# Mutating a nanobody against a pyridoxamine 5'-phosphate oxidase domain protein

The target is the pyridoxamine 5'-phosphate oxidase putative domain-containing protein from Sphingobacteriaceae bacterium.

Target sequence: MEPAITDFINDNKIATVCFITKEGKPYCINCFYLLDEENHVLMFKSSSGASHDEMVLPNANIAGTILPDSIDILKIKGIQFSGKILSKEDVDKFKLSSQYTKKYPFSLAMPGYIWGVLLERIKYTNNTLGFGNKTIWNLSDEKK

Starting nanobody, numbered sequentially: EVQLVESGGGLVQAGGSLRLSCVASGITIEDDILAWYRQPPGNERDWVATILEEGTYYADSVKGRFTVSRDNAKNTLYLQMNSLEPEDTATYYCWDVDESIWGQGTLVTVSS

Here is the predicted structure of the unmutated complex.
């Protein structure tokens, strides 16, 4: 994953994460995230009442966006991402709860579960590098 | 076998103190993120305190009264509870975040 993408992700805190409910409808949340750069996982905590498996059983596809904490209209930056929600076994295997709690220790006070998205594609837009400048990352390119 | 075992619970009068222990076996807790939770009678399990390498964190309701610590040589997590109130009555659990395991709990009853 390109350093410009990882730097942007690590410099910001809030993502919009969108998934398909059991009823087949899109549902979006705003969440504090953390990137596991080595495993290409974006993790977050959600207080939804559905179990991990119930929320994603019919469709594991995830999309989302990350914007900077402050917006300069002359220097627009942002990420659009897509990927798949991880199983509970993979959440435990990658120790996402430990990683997330280390970054956000007070998160243990909040109800909910740690979720992970295996990132498959990222589009990074950065107009400070030229009008319409975009960087594309695909997970398929990392497995070579 | 990996286990966490809490002890030190009991009956205490309001204003009193207790020290809870959580002894780990089958794992080493030295680098782990460890937490205390409590479940008041008839209520859900609530977060109390967390200890990790960088420091300690507390729920607002216990801040200044409770202190979490660990002794890596004894593989033990502690919760020092001072100035106890009846609202502190609960079963107290230790939780190892890294291993995703709970202790069995120890009951604390604070009488008015």
């Amino acid at each position: 994953m390109e350093p410009a993408i990882t730097d942007f992700i690590n410099d910001n805190k809030i993502a919009t994460v969108c998934f398909i409910t059991k009823e087949g409808k899109p549902y979006c949340i705003n969440c504090f995230y953390l990137l596991d750069e080595e495993n290409h996982v974006l993790m977050f905590k959600s207080s939804s009442g559905a179990s991990h498996d119930e929320m994603v059983l019919p469709n594991a596809n995830i999309a989302g966006t990350i914007l900077p904490d402050s917006i300069d209209i002359l220097k627009i930056k942002g990420i659009q991402f897509s990927g798949k929600i991880l199983s509970k076994e993979d959440v435990d295997k990658f120790k996402l709860s430990s990683q997330y709690t280390k970054k956000y220790p007070f998160s243990l006070a909040m109800p909910g579960y740690i979720w992970g998205v295996l990132l498959e594609r990222i589009k990074y837009t950065n107009n400070t590098l030229g009008f319409g400048n975009k960087t594309i990352w695909n997970l398929s390119d990392e497995k070579k | 076998e990996v286990q966490l075992v809490e002890s030190g619970g009991g009956l205490v009068q309001a204003g009193g103190s207790l020290r809870l222990s959580c002894v780990a076996s089958g794992i080493t807790i030295e680098d782990d993120i460890l937490a205390w939770y409590r479940q008041p009678p008839g209520n859900e399990r609530d977060w109390v305190a967390t200890i990790l390498e960088e420091g300690t964190y507390y729920a607002d309701s216990v801040k200044g009264r409770f202190t979490v610590s660990r002794d890596n040589a004894k593989n033990t997590l502690y919760l020092q509870m001072n100035s106890l109130e009846p609202e502190d009555t609960a079963t107290y659990y230790c939780w190892d975040v890294d291993e995703s395991i709970w202790g069995q709990g120890t009951l604390v009853t604070v009488s008015s």

All structures and outcomes here are computed predictions rather than laboratory measurements.

## 1. A35→F and Y57→E

Binder A35 grazes target L108, and binder Y57 rests against target P105 and F106. What do A35→F and Y57→E do?

Result: A large predicted loss, so the starting design remains the incumbent. The binder cannot be placed reliably. Crowding at 35 or a charge beside a nonpolar patch could be responsible.

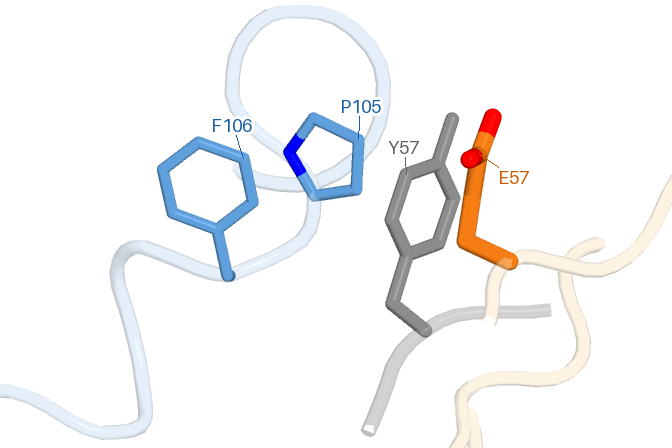
Y57→E beside target P105 and F106, with the old side chain gray, the new one orange and target residues blue. These views use one predicted model apiece and draw its polar contacts as dashes; the text goes by what most predictions agree on, which may be fewer bonds.

## 2. S100→N

In the binder's CDR3, S100 only just reaches target D92. How does S100→N fare?

Result: The modelled interface improves, and the mutation is kept. N100 hydrogen-bonds to target D92, and binder E99 gains a salt bridge with target K95. The longer side chain probably brings a donor within reach of the carboxylate.

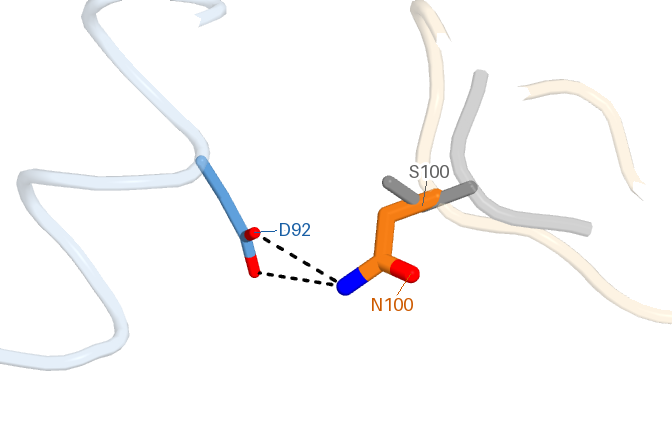
S100→N beside target D92.

## 3. A35→Y, E54→Q and Y58→F

Binder A35, E54 and Y58 lightly touch target L108, K102 and F106, respectively. What follows from A35→Y, E54→Q and Y58→F?

Result: The predicted effect is strongly negative, with no dependable placement. A ring at 35 again accompanies a loss, suggesting limited room, though neither step isolates it.

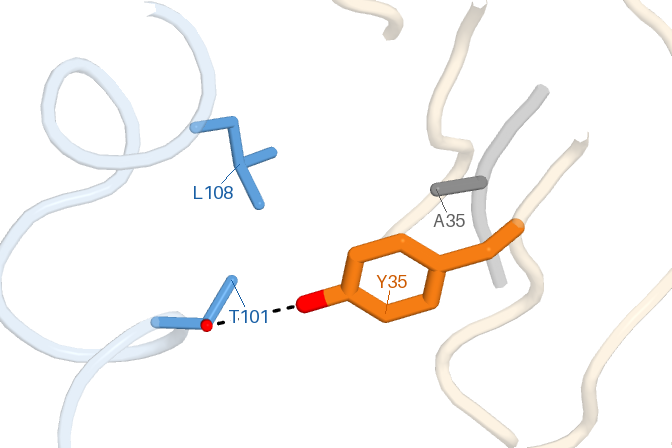
A35→Y near target T101 and L108.

## 4. Y57→L

Binder Y57, in CDR2, lies against target P105 and F106. What does Y57→L do alone?

Result: A predicted loss. Leucine keeps both contacts and binder L52 gains one with target P105, but binder W47 loses target F106. The broad tyrosine ring may support this nonpolar cluster better.

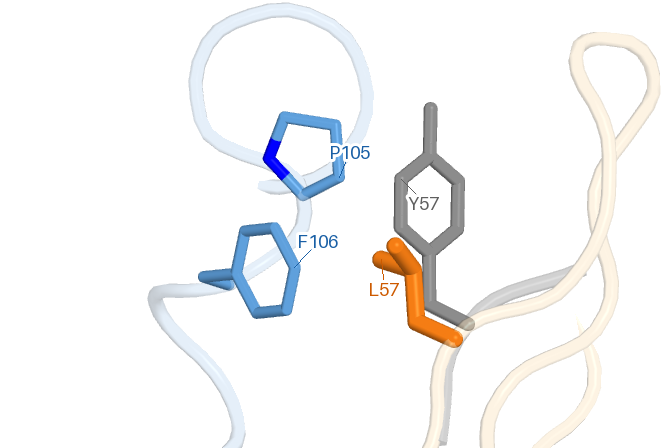
Y57→L beside target P105 and F106.

## 5. I29→L, I33→A and N100→L

Binder I29 has no lasting contact, I33 meets target S98, T101 and K102, and binder N100 hydrogen-bonds to target D92. How do I29→L, I33→A and N100→L fare?

Result: The modelled interface deteriorates sharply, leaving the pose uncertain. Alanine offers less packing surface and leucine's side chain cannot hydrogen-bond, so either change may contribute.

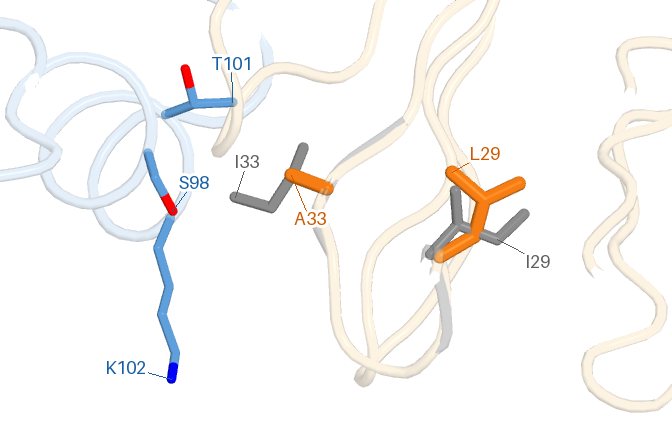
I33→A and I29→L overlaid on the incumbent's pose, with target S98, T101 and K102.

## 6. I33→V and L52→I

Binder I33, in CDR1, contacts target S98, T101 and K102, while binder L52 brushes target K102. What comes of I33→V and L52→I?

Result: A predicted gain, and both mutations join the incumbent. V33 keeps the same partners, I52 has no persistent contact, and binder D98 loses a backbone hydrogen bond to target K95. These contacts do not explain the gain.

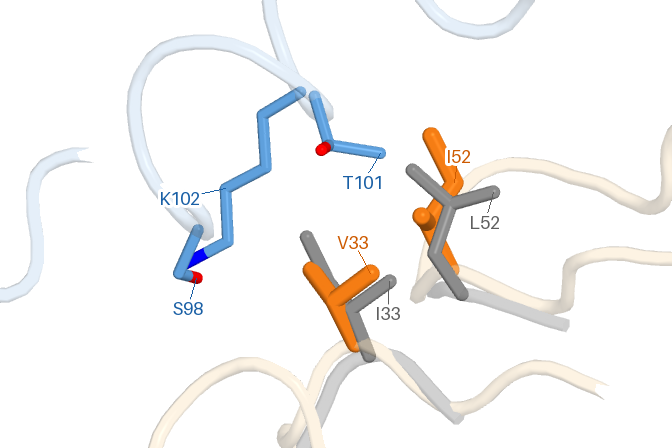
I33→V and L52→I with target S98, T101 and K102.

## 7. Y57→H, Y58→F and N100→D

Binder Y57 covers target P105 and F106, and binder Y58 grazes the latter. Binder N100 hydrogen-bonds to target D92. What happens with Y57→H, Y58→F and N100→D?

Result: The predicted effect is negative. H57 retains only P105, while F58 still skims F106. D100 forms a salt bridge with target K88 but sits near the negative D92. Repulsion and reduced packing are both plausible causes.

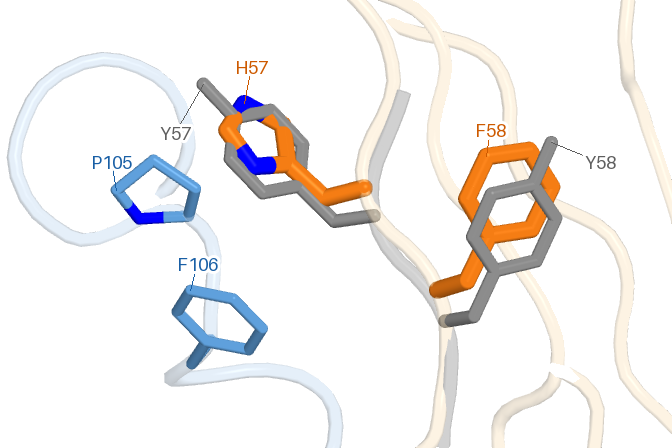
Y57→H and Y58→F beside target P105 and F106.

## 8. V33→Y, A35→M and W95→L

Binder V33 meets target S98, T101 and K102. Target L108 lies against binder W95 and just within reach of binder A35. How do V33→Y, A35→M and W95→L fare?

Result: A large predicted loss, without a trustworthy pose. Added bulk at 33 and 35 may crowd the interface, and removing tryptophan may uncover L108.

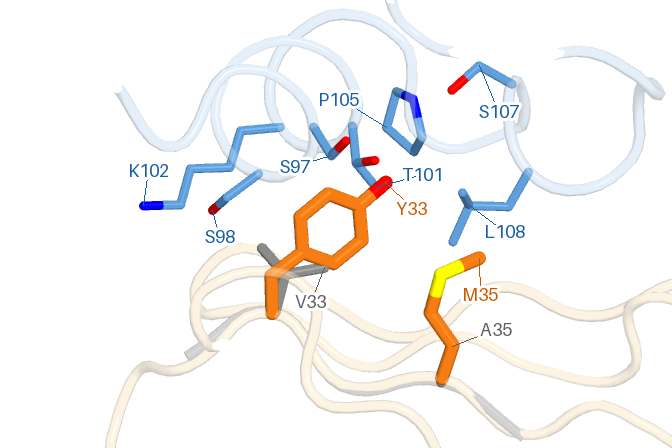
V33→Y and A35→M overlaid on the incumbent's pose, near target residues including T101, K102 and L108.

## 9. E30→K, L34→M and G55→N

Binder E30 and L34 in CDR1, and G55 in CDR2, make no consistent target contact. What do E30→K, L34→M and G55→N do?

Result: The predicted effect is positive, and all three carry forward. None gains a lasting contact, but binder I52 now meets target T101 and K102, while binder V33 loses target S98. The benefit may be indirect, perhaps through loop shape, and no single mutation can be credited.

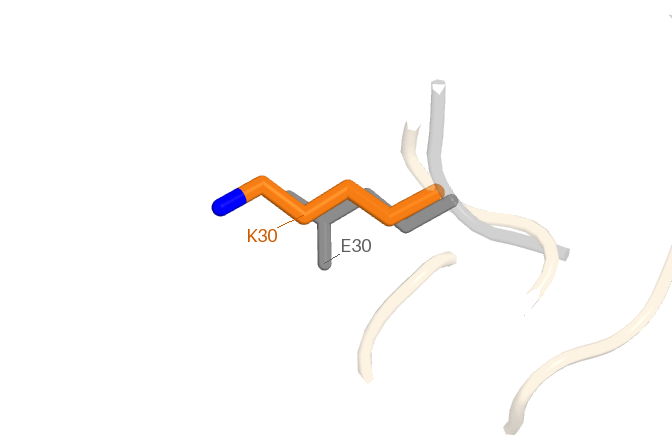
E30→K, with no target residue near enough to draw.

## 10. Y58→F and D98→L

Binder Y58 brushes target F106, while binder D98 rests against target S98 and hydrogen-bonds to it. What follows from Y58→F and D98→L?

Result: The modelled interface deteriorates greatly, and placement becomes unreliable. Losing the hydrogen-bonding side chain at 98 is a plausible cause, although Y58→F may contribute.

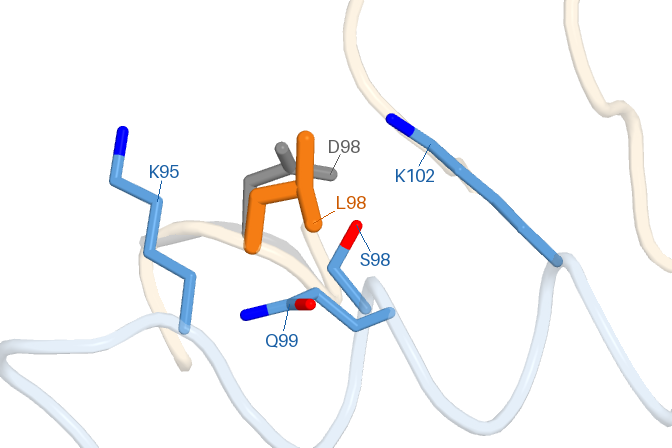
D98→L overlaid on the incumbent's pose, with target K95, S98, Q99 and K102.

## 11. D98→E and E99→Y

Binder D98 hydrogen-bonds to target S98, and binder E99 forms a salt bridge with target K95. How do D98→E and E99→Y fare?

Result: A predicted loss. E98 keeps the hydrogen bond and lies against both target residues, but Y99 scarcely reaches K95. The missing salt bridge may matter, as may the extra length at 98.

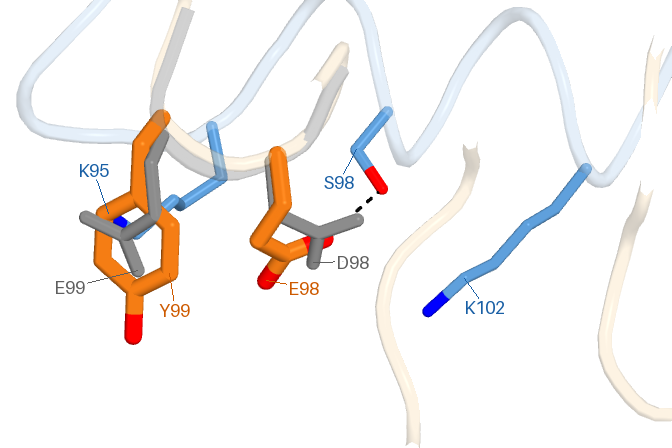
D98→E and E99→Y with target K95, S98 and K102.

## 12. D98→E

The incumbent's D98 still hydrogen-bonds to target S98. What does D98→E do by itself?

Result: The predicted effect is negative, although E98 keeps that bond and adds a salt bridge with target K102. The contacts do not account for this; the shorter, less flexible aspartate may simply fit better.

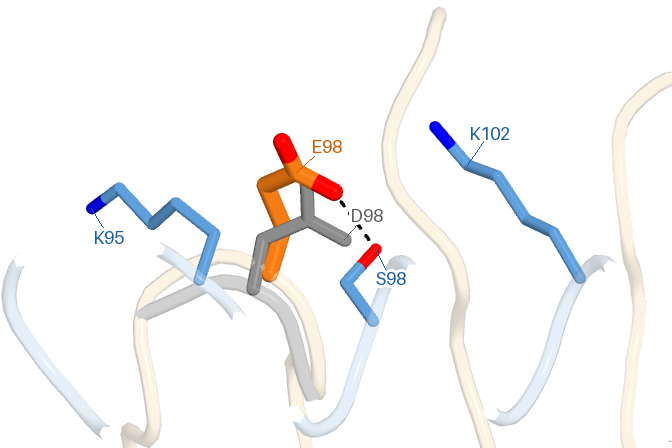
D98→E with target K95, S98 and K102.

## 13. V33→E, I52→Y and Y57→F

Binder V33 and I52 both contact target T101 and K102, and I52 also reaches target P105. Binder Y57 covers target P105 and F106. What comes of V33→E, I52→Y and Y57→F?

Result: The predicted loss is large, and no reliable pose emerges. A partly buried charge at 33 or an oversized ring at 52 could be responsible, and the missing hydroxyl at 57 cannot be excluded.

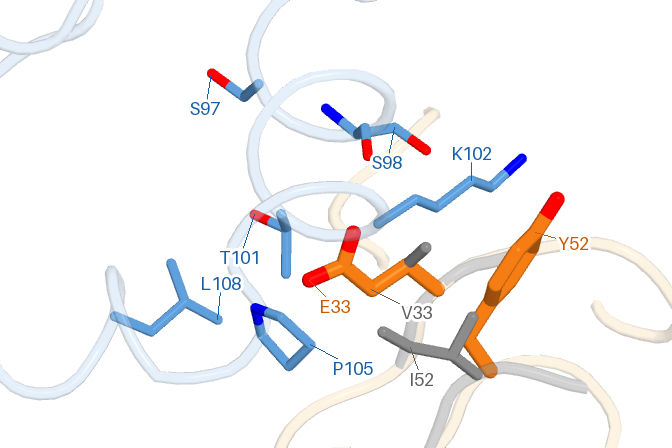
I52→Y and V33→E overlaid on the incumbent's pose, near target residues including T101, K102 and P105.

## 14. D31→G

Binder D31, in CDR1, makes only glancing contact with target K102. How does D31→G fare?

Result: The predicted effect is neutral, and the incumbent stays. G31 has no sustained contact, which suggests the aspartate contributes little.

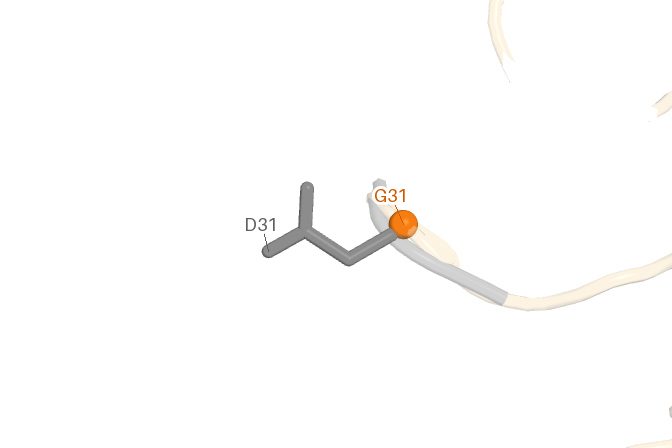
D31→G, with no target residue close enough to show.

## 15. I52→M

Binder I52 nestles against target T101, K102 and P105. What does I52→M do?

Result: The modelled interface deteriorates sharply. M52 retains K102 and P105, but both it and binder V33 lose target T101. Branched isoleucine probably fits this helix surface better than long, flexible methionine.

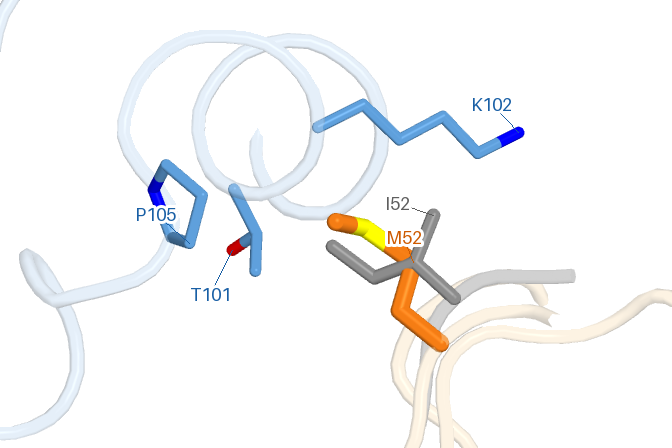
I52→M beside target T101, K102 and P105.

## What this target wants from a binder

The best design comes from step 9 and shows a large predicted gain over the start. It carries E30→K, I33→V, L34→M, L52→I, G55→N and S100→N.

Final sequence: EVQLVESGGGLVQAGGSLRLSCVASGITIKDDVMAWYRQPPGNERDWVATIIEENTYYADSVKGRFTVSRDNAKNTLYLQMNSLEPEDTATYYCWDVDENIWGQGTLVTVSS

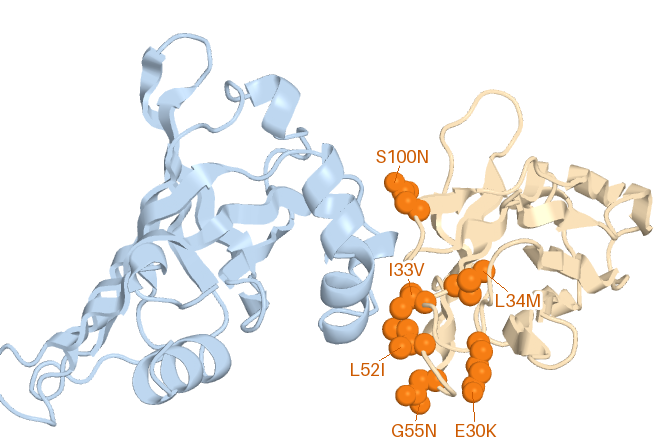
The final complex, with the target pale blue, the binder pale orange and side chains that differ from the start as orange spheres.

Against target T101 and K102, the predictions favor compact, branched side chains: binder V33 and I52. The target's nonpolar P105, F106, L108 and A109 are covered by binder aromatics W47, Y57 and W95, with tyrosine preferred to leucine at 57. Binder Y37 hydrogen-bonds to the backbone of target L108, and binder V97 meets target S97 and S98, though Y37, V97 and W47 are untested.

In CDR3, the predictions favor matched polar partners: a short acid at 98 for target S98, an acid at 99 for target K95, and a neutral amide at 100 for target D92.

They disfavor methionine at binder position 52 and glutamate at 98. Less certainly, since these mutations come in combinations, they also disfavor bulk at 35, a tiny, aromatic or acidic residue at 33, and leucine at 98 or 100.